The surface this nanobody covers is mostly β-sheet, with small hydrophobic side chains set among histidines and a few charged groups, and loops along its edges. It belongs to an ACT domain-containing protein from Cryobacterium arcticum.

Target sequence: MSGAFRDLSVLLADRPGSLAEFGRILGGAGVSLEGGGVFTHEGVAIAHFLVDHAERGRAALEAHGIGPVTISDVVTLRLDQDLPGQLGAFSQTVADAGISIRVQYSDHDHRLVLVVDPDRQAECLRIAAEWDAAREARHA

Starting nanobody: QVQLVESGGGLVQAGGSLRLSCAASGSISRAIVAGWYRQAPGKQRELVAAIMLFDSKLYADSVKGRFTLSRDNAKNTVYLQMNSLKPEDTAVYYCNVLGDKSYWGQGTQVTVSS

Structure prediction before any mutation:
Amino acid sequence: MSGAFRDLSVLLADRPGSLAEFGRILGGAGVSLEGGGVFTHEGVAIAHFLVDHAERGRAALEAHGIGPVTISDVVTLRLDQDLPGQLGAFSQTVADAGISIRVQYSDHDHRLVLVVDPDRQAECLRIAAEWDAAREARHA
Amino acid sequence: QVQLVESGGGLVQAGGSLRLSCAASGSISRAIVAGWYRQAPGKQRELVAAIMLFDSKLYADSVKGRFTLSRDNAKNTVYLQMNSLKPEDTAVYYCNVLGDKSYWGQGTQVTVSS
Repeated sequence: MSGAFRDLSVLLADRPGSLAEFGRILGGAGVSLEGGGVFTHEGVAIAHFLVDHAERGRAALEAHGIGPVTISDVVTLRLDQDLPGQLGAFSQTVADAGISIRVQYSDHDHRLVLVVDPDRQAECLRIAAEWDAAREARHA
Repeated sequence: QVQLVESGGGLVQAGGSLRLSCAASGSISRAIVAGWYRQAPGKQRELVAAIMLFDSKLYADSVKGRFTLSRDNAKNTVYLQMNSLKPEDTAVYYCNVLGDKSYWGQGTQVTVSS
């Protein structure tokens, strides 16, 4: 069985071709991008992507002078696609527990993907599992 | 609200070193990215170095190998160690922190004489 998908993050220069180079390096290393995005701020591109083989991806990027690269565990869950406002409702549950969501995006399998501080990972996993159980109960 | 205060600038001879500090009035542990920028007279402000929440770093090509960016979350401070300084490094250096919004410091002058 393949290993867990994790968040791979790195800063890129905010210039034409930076994302293409990033993608080419990971593609050449056989690393699949399963979600994520890039946001810019003051000449810096902040990249976060859900990947298989995160350690291989880090090694390939760093060998090409891109990095240091950070690898983070993620929390995933599914939103109820029949009900609007689900992101807001779930995010409020996380906020009520005092947990900051550092990164959020969707994966290619319709899951919400979160990165939180490592010391809050286990609690956020429990919140997500309870959310998923409640969602499944509504569809039973 | 976060206020940023840069320090450590000054006059130095080429080949010398300076360490810039950017002290924040509030926690920077939640900052998305923090960085140093510089602006020489008659030029546009340019990125020098940036560090993200998860310690990934980016350096401008002109400073790679000479400048080192670090942070100390306990002291709410971002540092720029500048070694092997050149006259072309002369500029006002600004700290920027992206947290709940973008914050800029007042700038600190670095002057490198030949």

Every structure and outcome here is computed, and none comes from an experiment. Residues are numbered sequentially along each chain, not by an antibody scheme. Each mutant is made from the best design so far and compared with it.

The first mutant carries R30D and S102N. The binder's Arg30, in CDR1, lies against the like-charged target Arg102, while its Ser102, in CDR3, grazes target His41. The score is essentially unchanged, and neither substitution is kept. Asp30 forms a salt bridge with target Arg102, and Asn102 brushes target His41 and Glu42. Turning repulsion into attraction brings no net gain in this pairing.

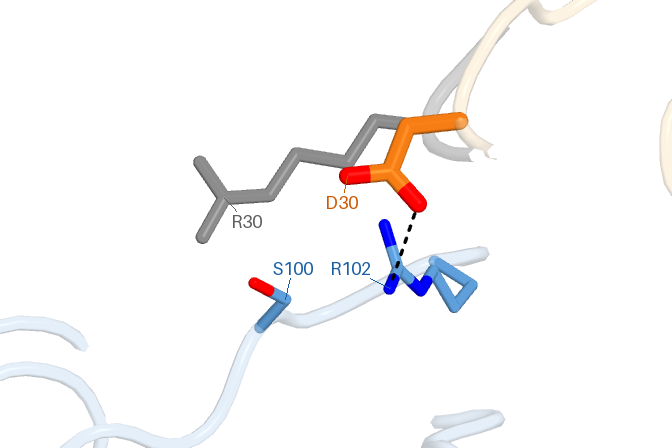
R30D beside target Ser100 and Arg102, with the old side chain gray, the new one orange and target residues blue. These views use one predicted model apiece and draw its polar contacts as dashes; a bond that most other predictions lack is treated as absent in the text.

Next come A50I and F54Y, both in CDR2. Ala50 only just reaches target Leu11 and Val44, whereas Phe54 nestles among target His48, Thr70, Arg102 and Val115, with a backbone hydrogen bond to Thr70. This mutant is inferior by the score. It cannot be placed reliably on the target, so crowding by the isoleucine or the added hydroxyl is only a guess.

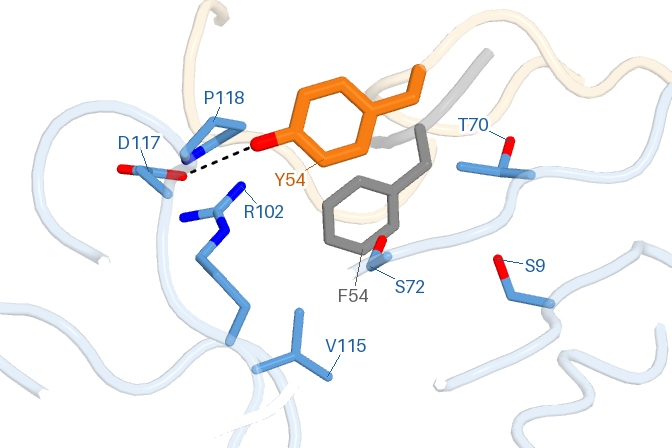
F54Y among target residues including Thr70, Arg102 and Val115.

R30Y is then paired with S56I. Arg30 rests on target Arg102, and Ser56 in CDR2 touches target Val10 while hydrogen bonding to the backbone of target Leu11 and Pro68. By the score, the pair is far inferior, and no dependable binding pose emerges. Isoleucine may be too bulky so near the target backbone, though the tyrosine could also be responsible.

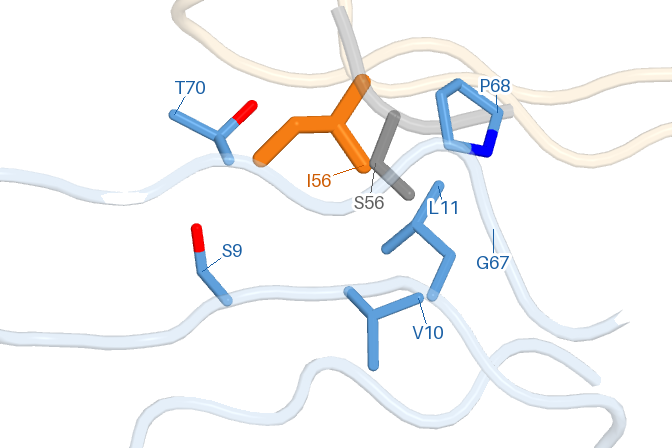
S56I near target Val10, Leu11 and Pro68.

D55G and S56A alter neighbors in CDR2. Asp55 skims target Thr70, and Ser56 has its two hydrogen bonds to the target backbone. The mutant is superior by the score and becomes the best design so far. Ala56 exchanges the serine's contacts for a backbone hydrogen bond to target Thr70. Binder Lys57 gains a backbone-to-backbone bond with target Pro68, and binder Lys64 bonds to the backbone of target Gly65, although Phe54 loses its packing on target His48. A flexible glycine beside a small alanine may let the loop settle along the target's main chain, but their contributions cannot be separated.

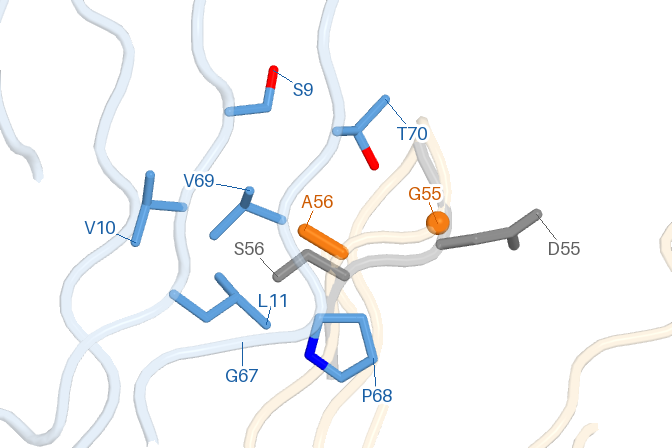
D55G and S56A with target Val10, Leu11, Pro68 and Thr70.

On this background come R30W and L98I. Arg30 now hydrogen bonds to target Ser100 as well as adjoining Arg102, and Leu98 in CDR3 leans on target His41. The result is far inferior by the score, with no trustworthy model of the complex. Either the large indole or the altered branching at position 98 could spoil the fit.

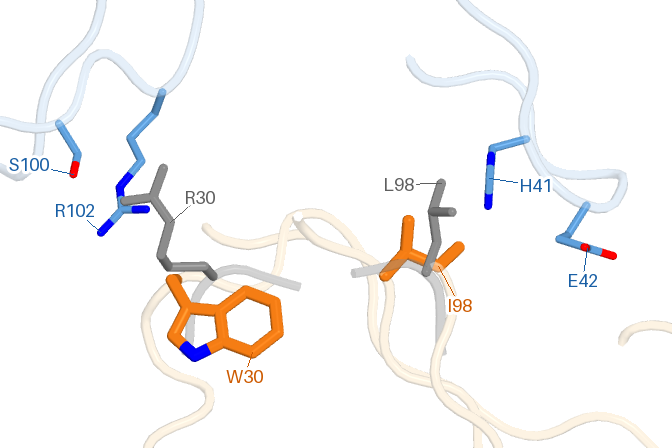
R30W and L98I with target His41, Glu42, Ser100 and Arg102.

L53R changes a single CDR2 residue, a leucine lying against target Arg102. It proves far inferior by the score. Arg53 still contacts that arginine, and there is added packing of Phe54 on target His48 and Val103 and of Ala56 on target Val10. The likely cost is putting two positive charges together, which extra contacts need not offset.

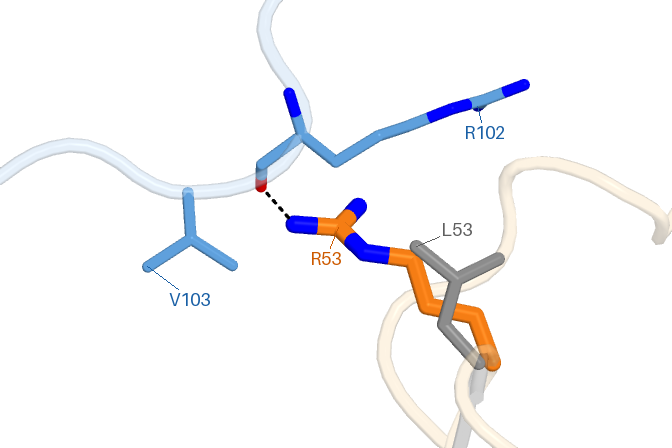
L53R beside target Arg102 and Val103.

The next mutant combines I51Q with F54Y. Ile51 in CDR2 has marginal contact with target Leu11, and Phe54 sits against target Thr70, Arg102 and Val115. The score marks it as far inferior. Gln51 stays marginal, while Tyr54 hydrogen bonds to target Asp117 and meets Pro118, giving up packing on Thr70 and Val115. Binder Lys57 loses its bond to target Pro68, and binder Val33 its contact with target His41. The hydroxyl may draw the loop out of position, or glutamine may unsettle its base.

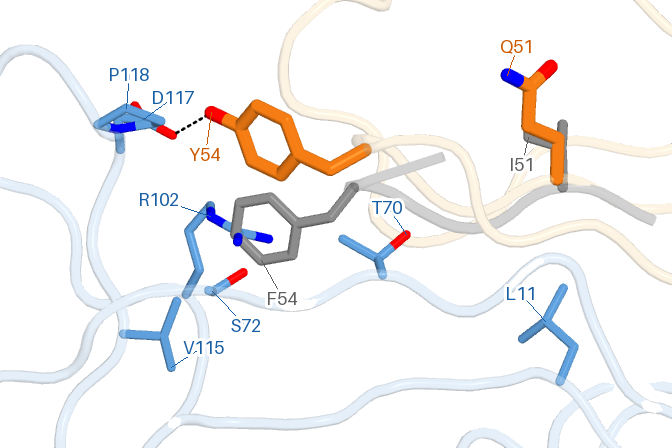
I51Q and F54Y with target Leu11, Thr70, Val115, Asp117 and Pro118.

R30N and A34I both fall in CDR1. Arg30 contacts target Ser100 and Arg102, and Ala34 has no consistent partner on the target. This mutant is superior by the score, and both substitutions are carried forward. Asn30 hydrogen bonds to target Arg102, while Ile34 likewise stays off the target. Relief of repulsion is plausible, but Asp30 also offered that without a net gain, so an effect of Ile34 within the nanobody may matter too.

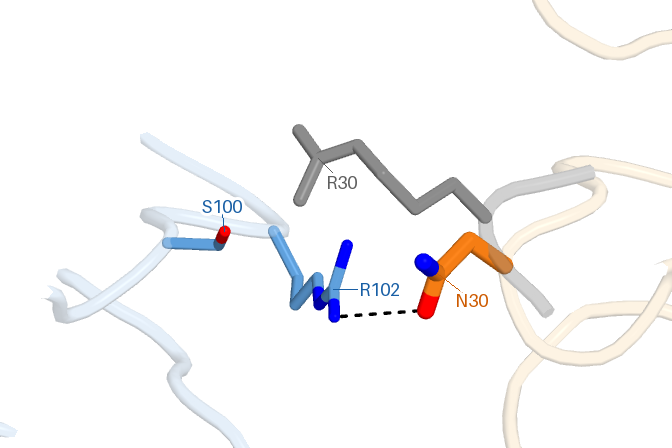
R30N beside target Ser100 and Arg102.

N30W and M52L follow. Asn30 holds its hydrogen bond to target Arg102, and Met52 in CDR2 lies across target Ser9, Leu11 and His48. The combination is far inferior by the score and yields no reliable pose. Tryptophan cannot accept a hydrogen bond as the amide does, and branched leucine may fit less well than flexible methionine.

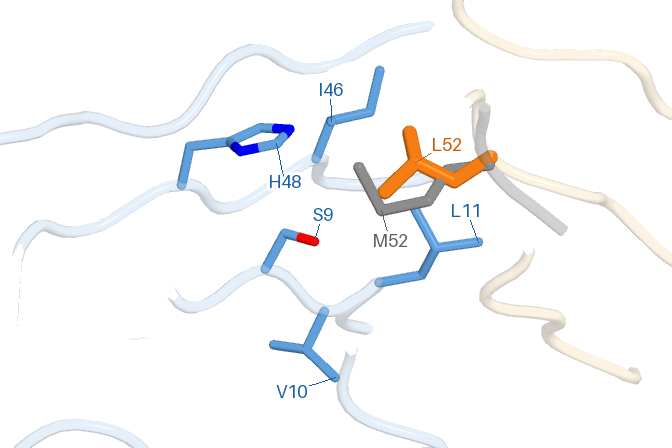
M52L near target Ser9, Leu11 and His48.

In CDR3, L98V and S102N change two residues facing target His41, which Leu98 presses against and Ser102 only brushes. By the score this mutant is far inferior, and its placement is uncertain. Since S102N appeared earlier in a neutral pair, suspicion falls on valine, which may be too short to cover the histidine.

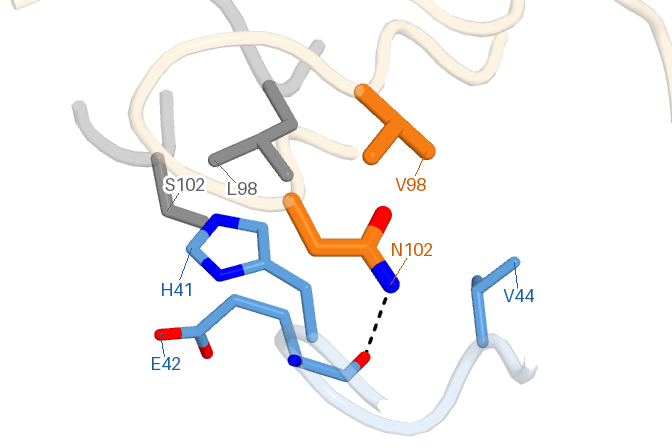
L98V and S102N with target His41, Glu42 and Val44.

I51Y and F54L return to CDR2, where Ile51 grazes target Leu11 and Phe54 contacts target Arg102 and Val115 while bonding through its backbone to Thr70. The outcome is far inferior by the score. No convincing pose is available to explain it, but removing the flat aromatic ring or forcing a tyrosine into position 51 could each be costly.

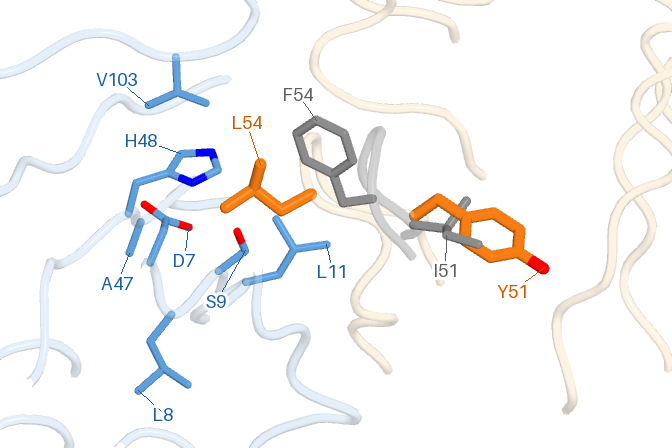
I51Y and F54L laid onto the earlier design's pose, with target Ser9, Leu11, His48 and Val103.

A56V is tried with L98H. Ala56 makes a backbone hydrogen bond to target Thr70, and Leu98 rests on target His41. This pair is far inferior by the score, leaving no dependable contacts to read. Both branched replacements at position 56 and all three replacements of Leu98 have now fared badly, which suggests tight shape requirements, although each came with a second substitution.

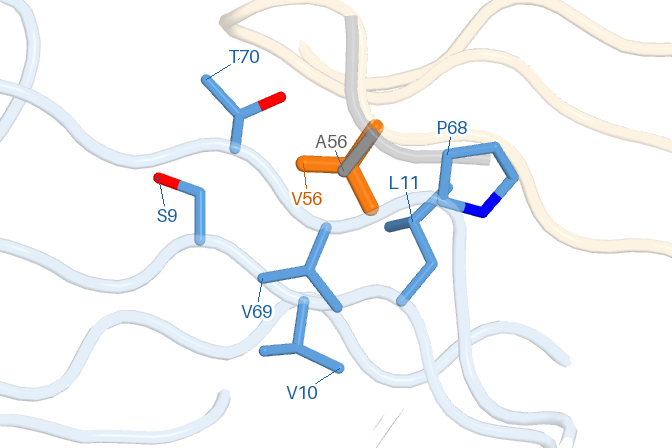
A56V laid onto the earlier design's pose, near target Val10, Pro68 and Thr70.

S102K alone replaces the binder serine that lightly touches target His41. The mutant is far inferior by the score. Yet Lys102 packs against target His41 and Glu42 and forms a salt bridge with the glutamate. These contacts do not explain the loss, a reminder that an attractive ion pair does not guarantee improvement.

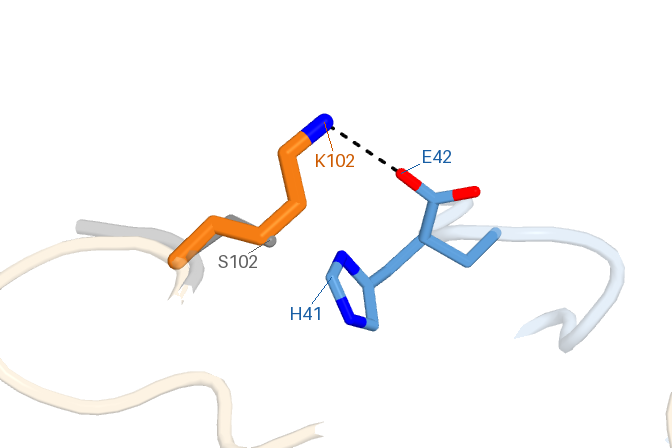
S102K beside target His41 and Glu42.

M52E puts a carboxylate where methionine spans target Ser9, Leu11 and His48. It is superior by the score and gives the new best design so far. Glu52 hydrogen bonds to Ser9 and His48 while still resting on Leu11; Phe54 also regains target His48, and Ala56 meets target Ser9. Here the credit belongs to one substitution. Glutamate probably suits this mixed patch because its carbon stem preserves packing while its tip satisfies the polar groups.

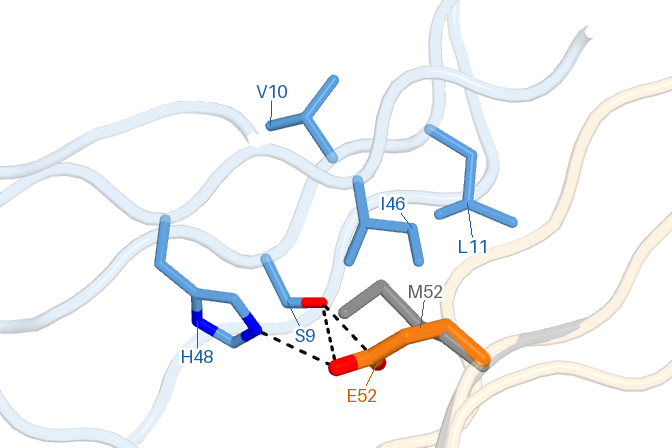
M52E with target Ser9, Leu11 and His48.

N30F and N96G replace two hydrogen-bonding asparagines: Asn30 pairs with target Arg102, and Asn96 in CDR3 with target His41. The score places this mutant as far inferior. Neither new residue keeps a stable target contact, and packing is lost between Val33 and target His41 and between Phe54 and target Thr70. Leu98 reaches target Glu42 and binder Ser102 bonds to target His41, but these apparently do not compensate.

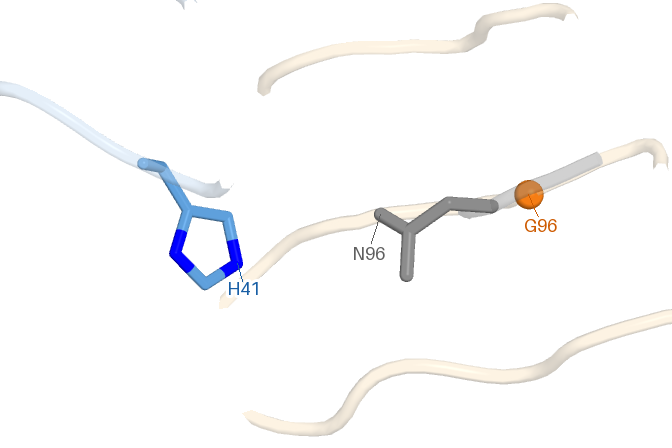
N96G beside target His41.

K57I is combined with G99L. Lys57 in CDR2 lies against target Pro68 and shares a backbone hydrogen bond with it, while Gly99 in CDR3 has no regular target contact. The mutant is about level by the score and is not kept. Ile57 preserves both interactions, Leu99 finds no steady partner, and Ala56 picks up target Val10. Position 57 may tolerate the change because its hydrogen bond uses only the main chain.

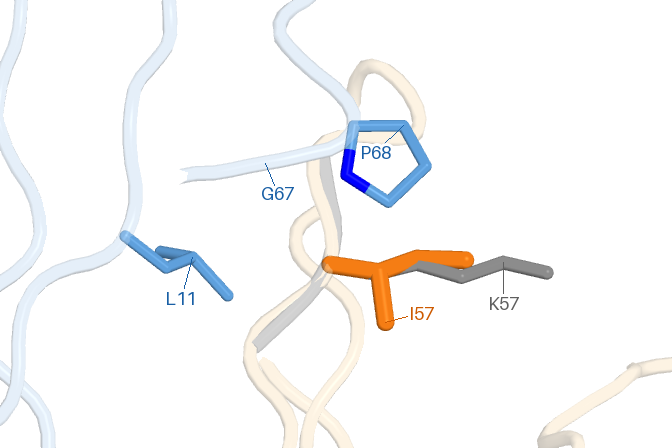
K57I near target Leu11, Gly67 and Pro68.

The best design overall carries R30N, A34I, M52E, D55G and S56A. It is far superior to the starting nanobody by the score, and its interface is predicted with confidence.

Final sequence: QVQLVESGGGLVQAGGSLRLSCAASGSISNAIVIGWYRQAPGKQRELVAAIELFGAKLYADSVKGRFTLSRDNAKNTVYLQMNSLKPEDTAVYYCNVLGDKSYWGQGTQVTVSS

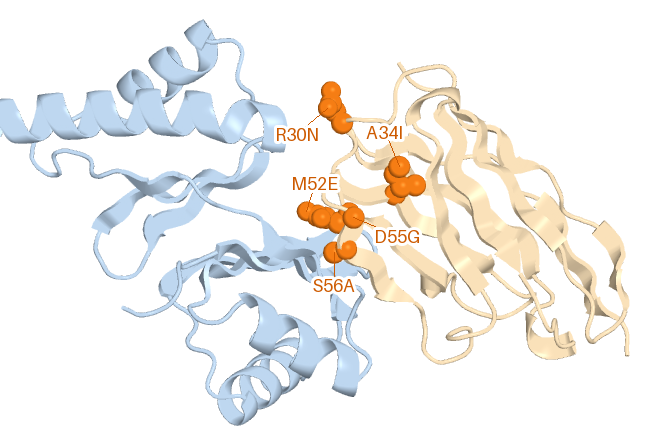
The whole final complex, with the target pale blue, the binder pale orange and side chains that differ from the start as orange spheres.

The predictions favor a binder that engages this target chiefly through CDR2. They favor glutamate at 52 for target Ser9 and His48, leucine at 53 against target Arg102, and phenylalanine at 54 among target His48, Thr70, Arg102 and Val115. Glycine and alanine at 55 and 56 are favored as a pair, with backbone bonds from 56 and 57 to target Thr70 and Pro68. In CDR1, the preference is for a small neutral amide at 30 facing target Arg102, together with Ile34.

Around target His41, the modelled interface retains the hydrophobic Val33 and Leu98 and the hydrogen bond from Asn96. It also uses residues that were never varied: framework Tyr37 and Trp104 on target Glu42, and Leu47 and Leu58 on target Val44.

The predictions most directly disfavor arginine at binder position 53 and lysine at binder position 102. On the weaker evidence of paired substitutions, they also discourage aromatics at 30, branched side chains at 56, and replacement of Ile51, Phe54, Asn96 or Leu98. Neither new salt bridge comes with a gain, whereas each improvement comes with new hydrogen bonds and largely preserved packing.